Mutational analysis of a minibinder against RuvC

The starting design was a helical minibinder of 87 residues, modelled against the crossover junction endodeoxyribonuclease RuvC from Bdellovibrionales. All structures and outcomes were computed rather than measured, with binding predicted from how a model scored the interface.

Target sequence: MIKILGIDPGSQVTGFGLLSLHSGRVQVMTYGIIQLKKESENFNERIHLLAQNLDILFSKYQPQIVSIEKIFLGKNPDSAFKLGHARGVCIQKAMENKAQVFEYSTREVKKGITGSGGADKHQVNEVLKHLLGLKTINYLDASDALALAFYHTSRVEINKKWQEMV

Starting design: MELEELFKELVKAIKDKDSKKIEKLIAKLKQKIVEFLDDKKNKKELFKYYKKQLKKAFKKAKLSKEEQEDILSLIVFFKFLIQQLKN

Backbone model:
């Protein structure tokens, strides 16, 4: 059984989604958001709180794989730096817990799920919930995290099919 | 009906090695499938049939690595959909 944790890092809200893959079957183990801004206005405290929440997730579920989005240099420098700190905590906790980290671009995740790298987030969410057997995925950050976990899961299964089919 | 036509066009595009058409048809097919997921009957067997036909087309065509990845991704897509269908 392989446990894949998708993480959508953020200094205000961090999304997570955990999938298991066993004998070619995918299952949702848990997903949600960590509302860091709701708990503290202090950035350093939010970073600490993120680390604490990740400790709980790794302790409880022991995922072997973390799937995270490739670095995106966005609109303003302050947001980019804060994202980098949150992302760094996620990677540090993955490595501390001996998980292997895989990085994927937004475009390849969208294409893998919907067939189109230009799909919007609602299109991705609609396809993803059917692939995972969920009625809804309420939070976009959790949906993005589940998409990252699912994309890695699909890569594992594609590689298996490649080997089977020569 | 419309789903079946899209699938037939995809199989033809695979035989013709039309990489751009393969990519476009896969995206259209996935979107159309989402529209029909409320139909409880016959979807599982139809998706099993589509998966089987994709495997046949994959083995017969001398596909590029990109084309192989696209088709294998679609085969895996059907696999996961079938897993979520209870009848």

Binder helix 4 ran along the target helix bearing Phe150 to Met165 and reached target Gly24 to Val26 and Leu131. Helix 2 lay against target Lys111 to Gly115, Val127 and His130, while helix 3 touched Met165. Each candidate was a mutant of the working design, the best binder up to that point, and was compared with it.

The first candidate carried E66L and Q68F. Glu66 had grazed target Lys111, and Gln68 had rested on Trp162. The pair was inferior by the score. Phe68 reached target Trp162 and Met165, while Leu66 had no stable contact, so the added hydrophobic surface apparently brought no net benefit.

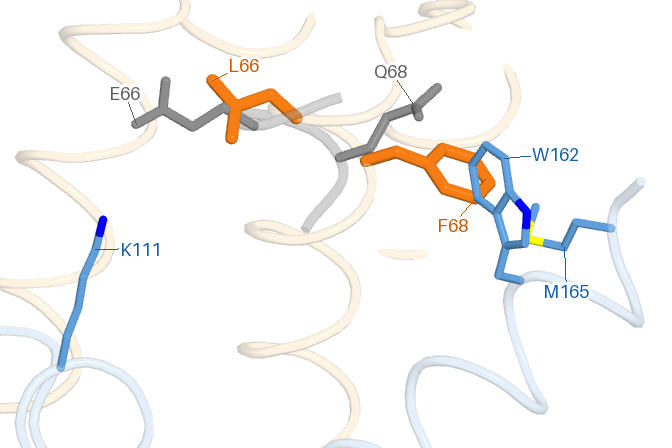
Q68F and E66L near target Lys111, Trp162 and Met165, with old side chains gray, new ones orange and target residues blue. In every panel, a dashed line is a polar contact in that particular model; the text follows the consensus of the predictions, so the two can differ.

Q68S and L72V shortened Gln68 and also Leu72, which had lain against target Ile158, Lys161 and Trp162. The score was essentially unchanged, and the starting design was retained. Both smaller residues kept their partners, suggesting some latitude in size here.

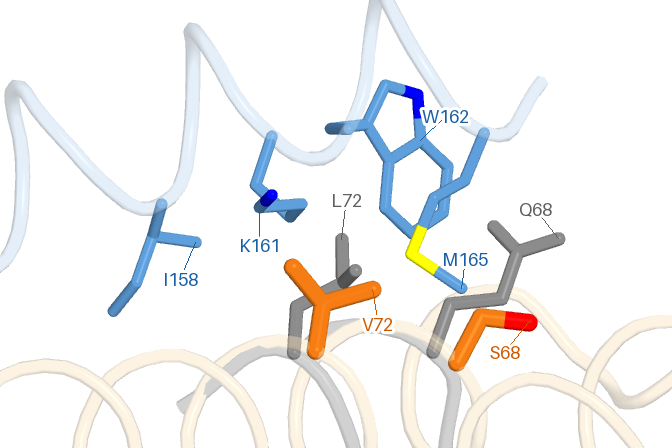
L72V and Q68S beside target Ile158, Lys161, Trp162 and Met165.

I26V and A57N altered a residue that had brushed target Gly115 and one with no stable contact, respectively. This candidate proved superior and became the working design. Neither new side chain engaged the target steadily. Binder Gln31 gained a hydrogen bond to the backbone of target Thr114, but the contacts did not clearly explain the improvement.

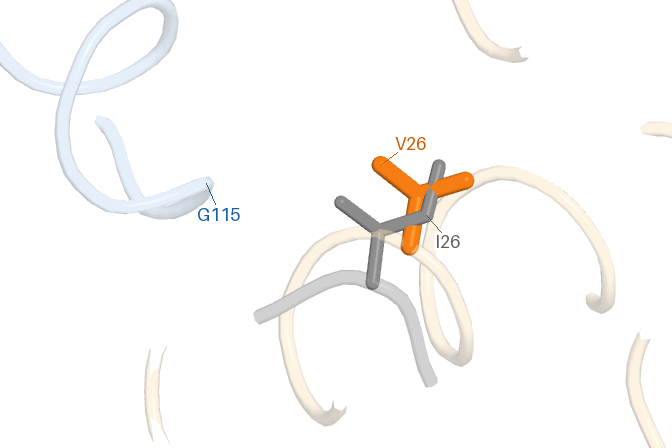
I26V near target Gly115.

N42E changed a loop residue without steady target contact, and S73M enlarged a serine at the edge of target Ile158. By the score, the result was far inferior. Met73 met target Gly112, Tyr151, Ser154 and Ile158, but binder Phe77 lost Val127 and the Gln31 hydrogen bond disappeared. Either mutation could have been responsible.

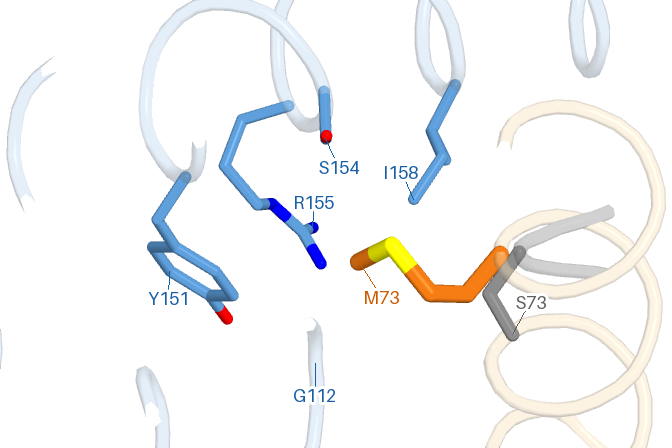
S73M among target Gly112, Tyr151, Ser154, Arg155 and Ile158.

Q68Y and S73W placed aromatic rings at Gln68, now hydrogen-bonded to target Trp162, and at the lightly engaged Ser73. The candidate was inferior. Tyr68 leaned on Trp162 without that bond, and Trp73 spread across target Gly112, Tyr151, Ser154, Arg155 and Ile158. Broader contact evidently did not ensure a better fit.

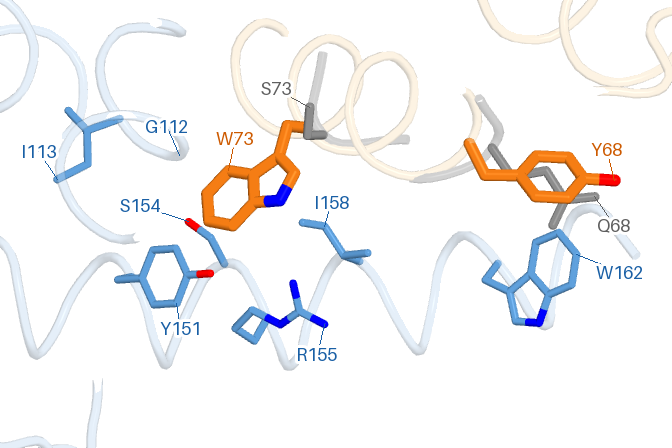
S73W and Q68Y with target Gly112, Tyr151, Ser154, Arg155, Ile158 and Trp162.

The next candidate combined E69D and Q83E. Glu69 had formed a salt bridge with target Arg155, while Gln83 had touched Arg25 and hydrogen-bonded to the Gly24 backbone. The score rated it inferior. Asp69 preserved the bridge, but Glu83 kept only the Arg25 contact, plausibly because a carboxylate cannot donate a hydrogen bond to a backbone carbonyl.

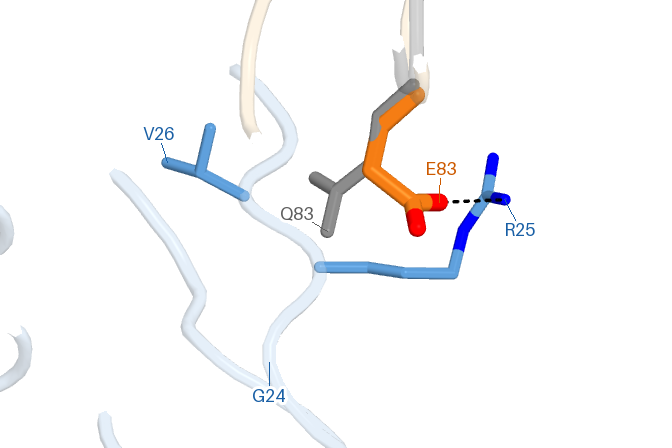
Q83E beside target Gly24, Arg25 and Val26.

F80M and Q84H came next. Phe80 had sat against target Val26, Phe150 and Glu157, and Gln84 against Leu131 to Gly133, with a hydrogen bond to the Leu131 backbone. The outcome was comparable, and neither mutation was adopted. Met80 kept the same partners and His84 kept the bond, so each probably preserved the essential chemistry.

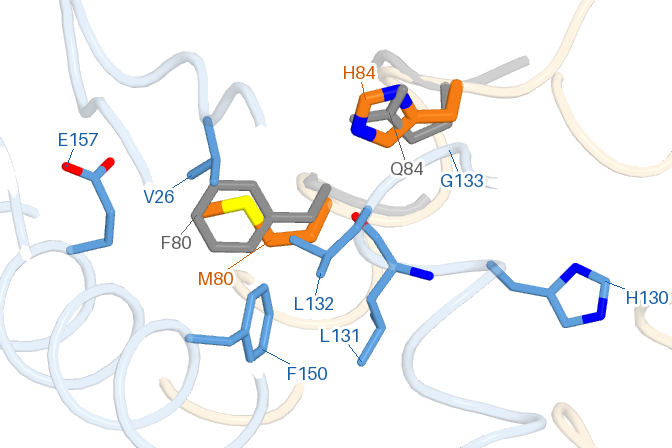
F80M and Q84H with target Val26, Leu131, Leu132, Gly133, Phe150 and Glu157.

F58S removed a ring that had covered target Met165 and Val166, and Q83N shortened the amide bonded to target Gly24. Together they were inferior. Asn83 retained the bond and the Arg25 contact, whereas Ser58 no longer held the target, making lost hydrophobic packing the likelier cause.

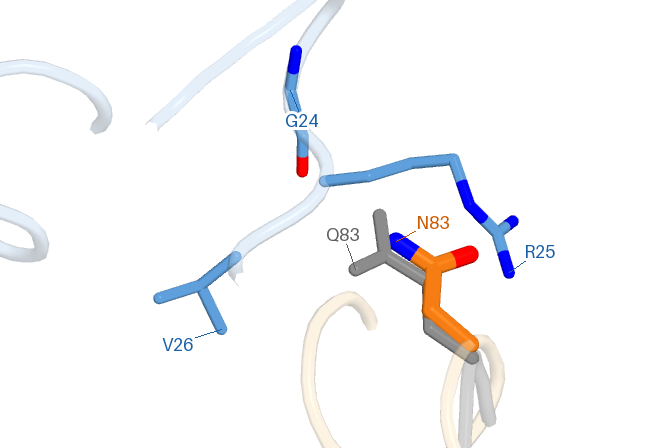
Q83N beside target Gly24, Arg25 and Val26.

A27R and Q84E introduced charges at Ala27, which had rested on target Gly115, and at Gln84, the partner of the Leu131 backbone. This candidate was markedly inferior. Arg27 lay close to the similarly charged target Lys111, and Glu84 lost the hydrogen bond. Repulsion and the missing donor may both have contributed.

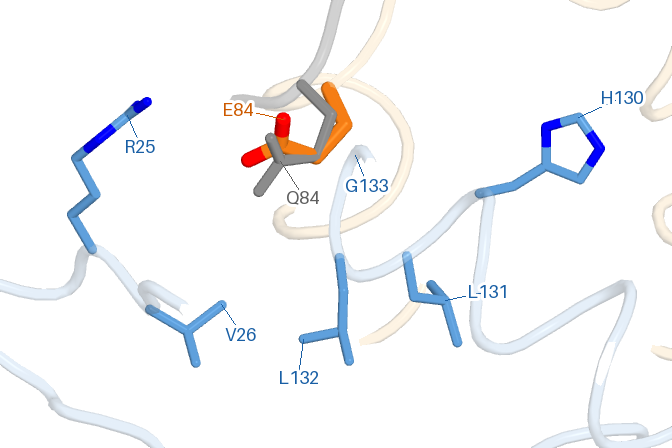
Q84E near target Arg25, Val26 and His130 to Gly133.

D70M replaced an aspartate with no stable contact in the working design, and L81I reshaped a leucine lying against target His130 and Leu131. The pair was superior by the score and was carried forward. Ile81 kept both partners, and Met70 had none. Binder Val34 reached target Glu126, and binder Asp38 gained a salt bridge with Lys129, although it also neared the acidic Glu126. Helix 2 may have settled more favorably, even without the Gln31 bond, but neither mutation could be credited alone.

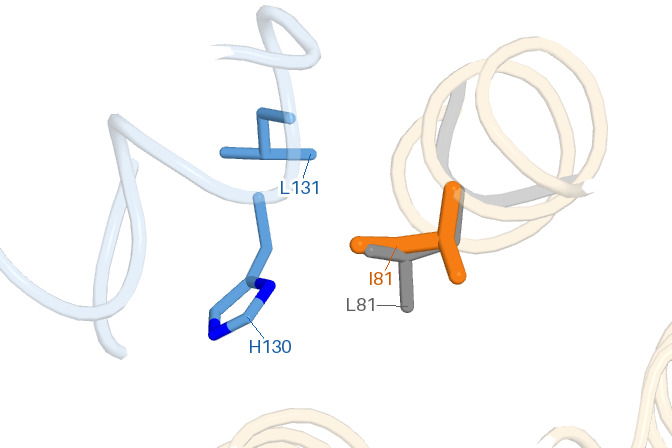
L81I against target His130 and Leu131.

K12R changed a residue with no steady target contact, while F77N replaced a ring that had leaned on target Leu131. A far inferior score followed. Asn77 still touched Leu131 and hydrogen-bonded to the target Ile113 backbone, but binder Asp38 lost its bonds to Lys129 and His130. A small polar residue was probably a poor substitute in this hydrophobic patch.

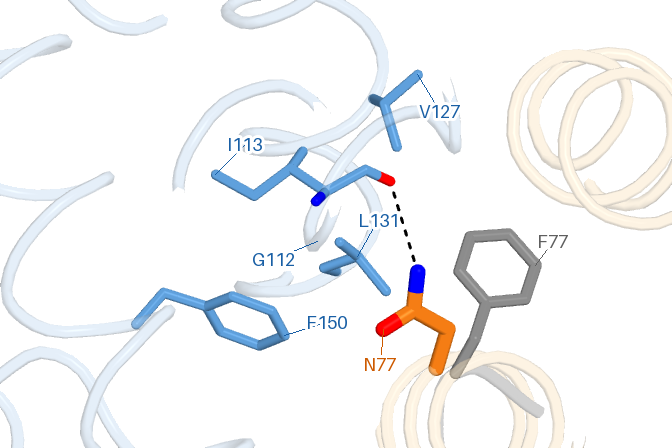
F77N among target Gly112, Ile113, Val127, Leu131 and Phe150.

K15Y, at a position without stable target contact, was paired with E69D, at the salt bridge to target Arg155. The score showed no appreciable difference, and the working design stood. Asp69 again kept the bridge, which pointed to Q83E as the cause of the earlier decline.

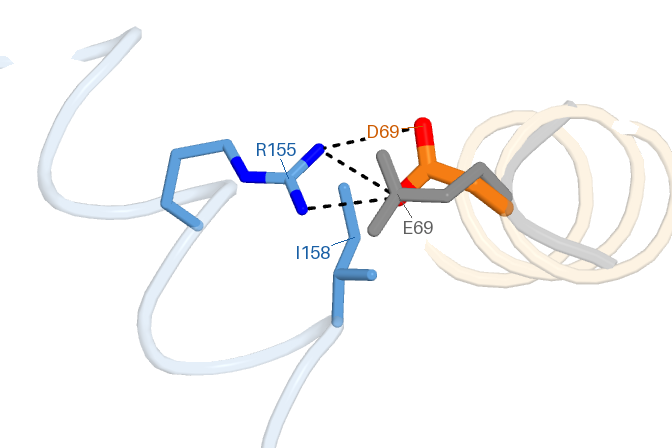
E69D near target Arg155 and Ile158.

Y49F and V76L altered a tyrosine with no lasting target contact and a valine nestled against target Ser154, Glu157 and Ile158. The candidate came out inferior. Leu76 exchanged Ser154 for Lys161, and helix 3 lost contacts with target Met165 and Val166. The longer side chain may have shifted the binder, although Y49F could also have affected its fold.

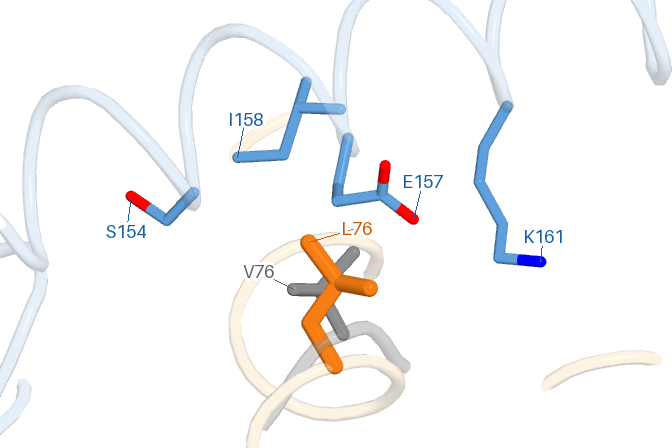
V76L beside target Ser154, Glu157, Ile158 and Lys161.

D38K reversed a charge that had engaged target Lys129 and His130 near Glu126, and S73M again enlarged the serine skirting target Gly112 and Ile158. The result was on a par with the working design and was not adopted. Lys38 only grazed Glu126 and His130, while Met73 made the same contacts as before. Methionine could therefore be accommodated in this setting, and the Asp38 bridge was either dispensable or compensated.

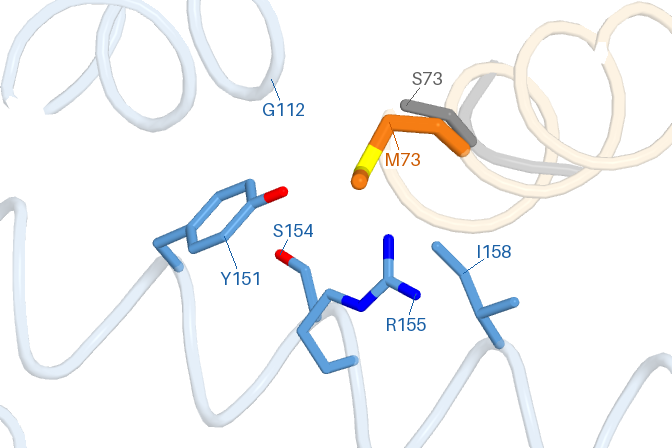
S73M with target Gly112, Tyr151, Ser154, Arg155 and Ile158.

S73L and V76K enlarged both that serine and the valine facing target Ser154, Glu157 and Ile158. The candidate was far inferior, and the model could not place it reliably. Its contacts were thus unknown, but a long, charged residue in the snug position 76 was a plausible cause.

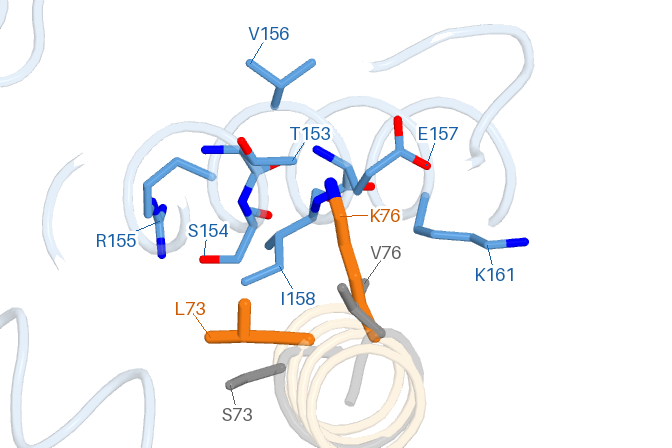
V76K and S73L, overlaid on the earlier design's pose, along target Thr153 to Ile158 and Lys161.

L72Y and F77Y put tyrosines at the leucine against target Ile158, Lys161 and Trp162 and the phenylalanine against Leu131. By the score, this pair was greatly inferior. No trustworthy binding arrangement emerged. Excess bulk at 72 or a hydroxyl in hydrophobic surroundings at 77 might have been responsible.

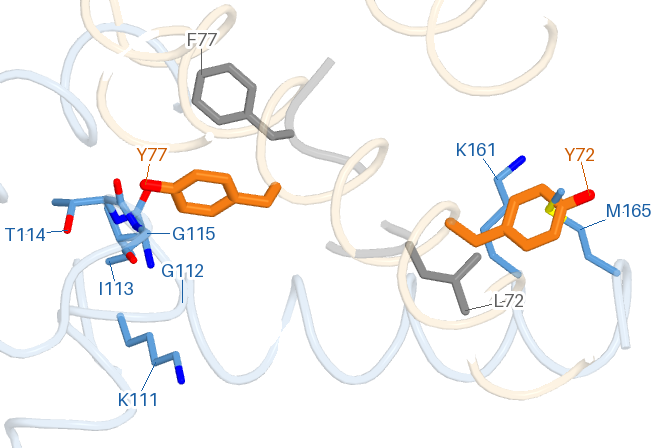
F77Y and L72Y, overlaid on the earlier design's pose, with target Lys111 to Gly115, Lys161 and Met165.

K55H and F58E changed two residues that had touched target Met165, with Lys55 also near the positive Lys161 and Phe58 also on Val166. The candidate was inferior. His55 lost steady contact, and Glu58 kept only Met165. As with F58S, removing the ring probably cost useful hydrophobic packing.

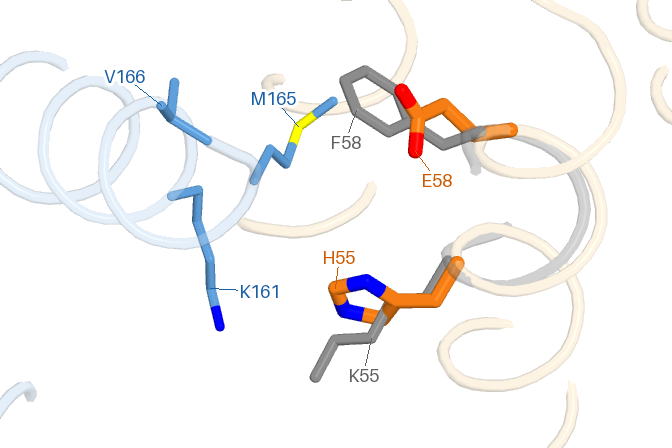
F58E and K55H near target Lys161, Met165 and Val166.

The best design overall carried I26V, A57N, D70M and L81I. It was superior to the starting design by the score, and its interface was predicted with confidence.

Final design: MELEELFKELVKAIKDKDSKKIEKLVAKLKQKIVEFLDDKKNKKELFKYYKKQLKKNFKKAKLSKEEQEMILSLIVFFKFIIQQLKN

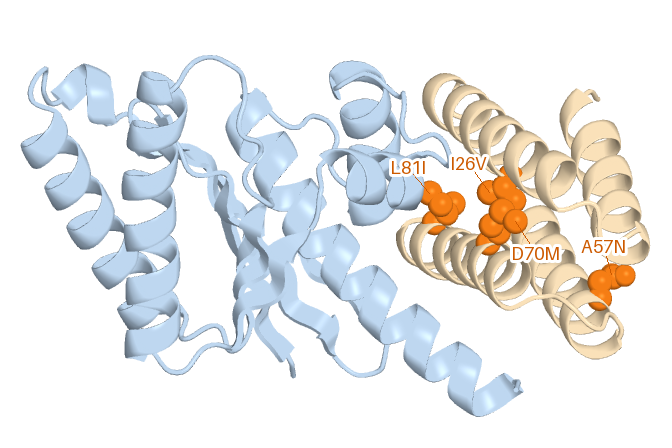
The final complex, with the target pale blue, the binder pale orange and side chains that differ from the start as orange spheres.

The predictions favored a largely hydrophobic helix 4, with Leu or Val at binder position 72, Val at 76 and Phe or Met at 80, facing target Phe150 to Trp162. They also favored Phe77 and an aliphatic residue at 81 against target Leu131, and Phe58 over Met165. At the margins, they favored an acid at 69 for target Arg155, and hydrogen-bond donors at 83 and 84 for the backbone near Gly24 and Leu131. Larger residues at 73 brought no predicted gain. Because mutations came in pairs, the features to avoid remained inferences: acids at 83 or 84, arginine at 27 beside target Lys111, polar residues at 58 or 77, aromatic rings at 68, and extra bulk at 72 or 76.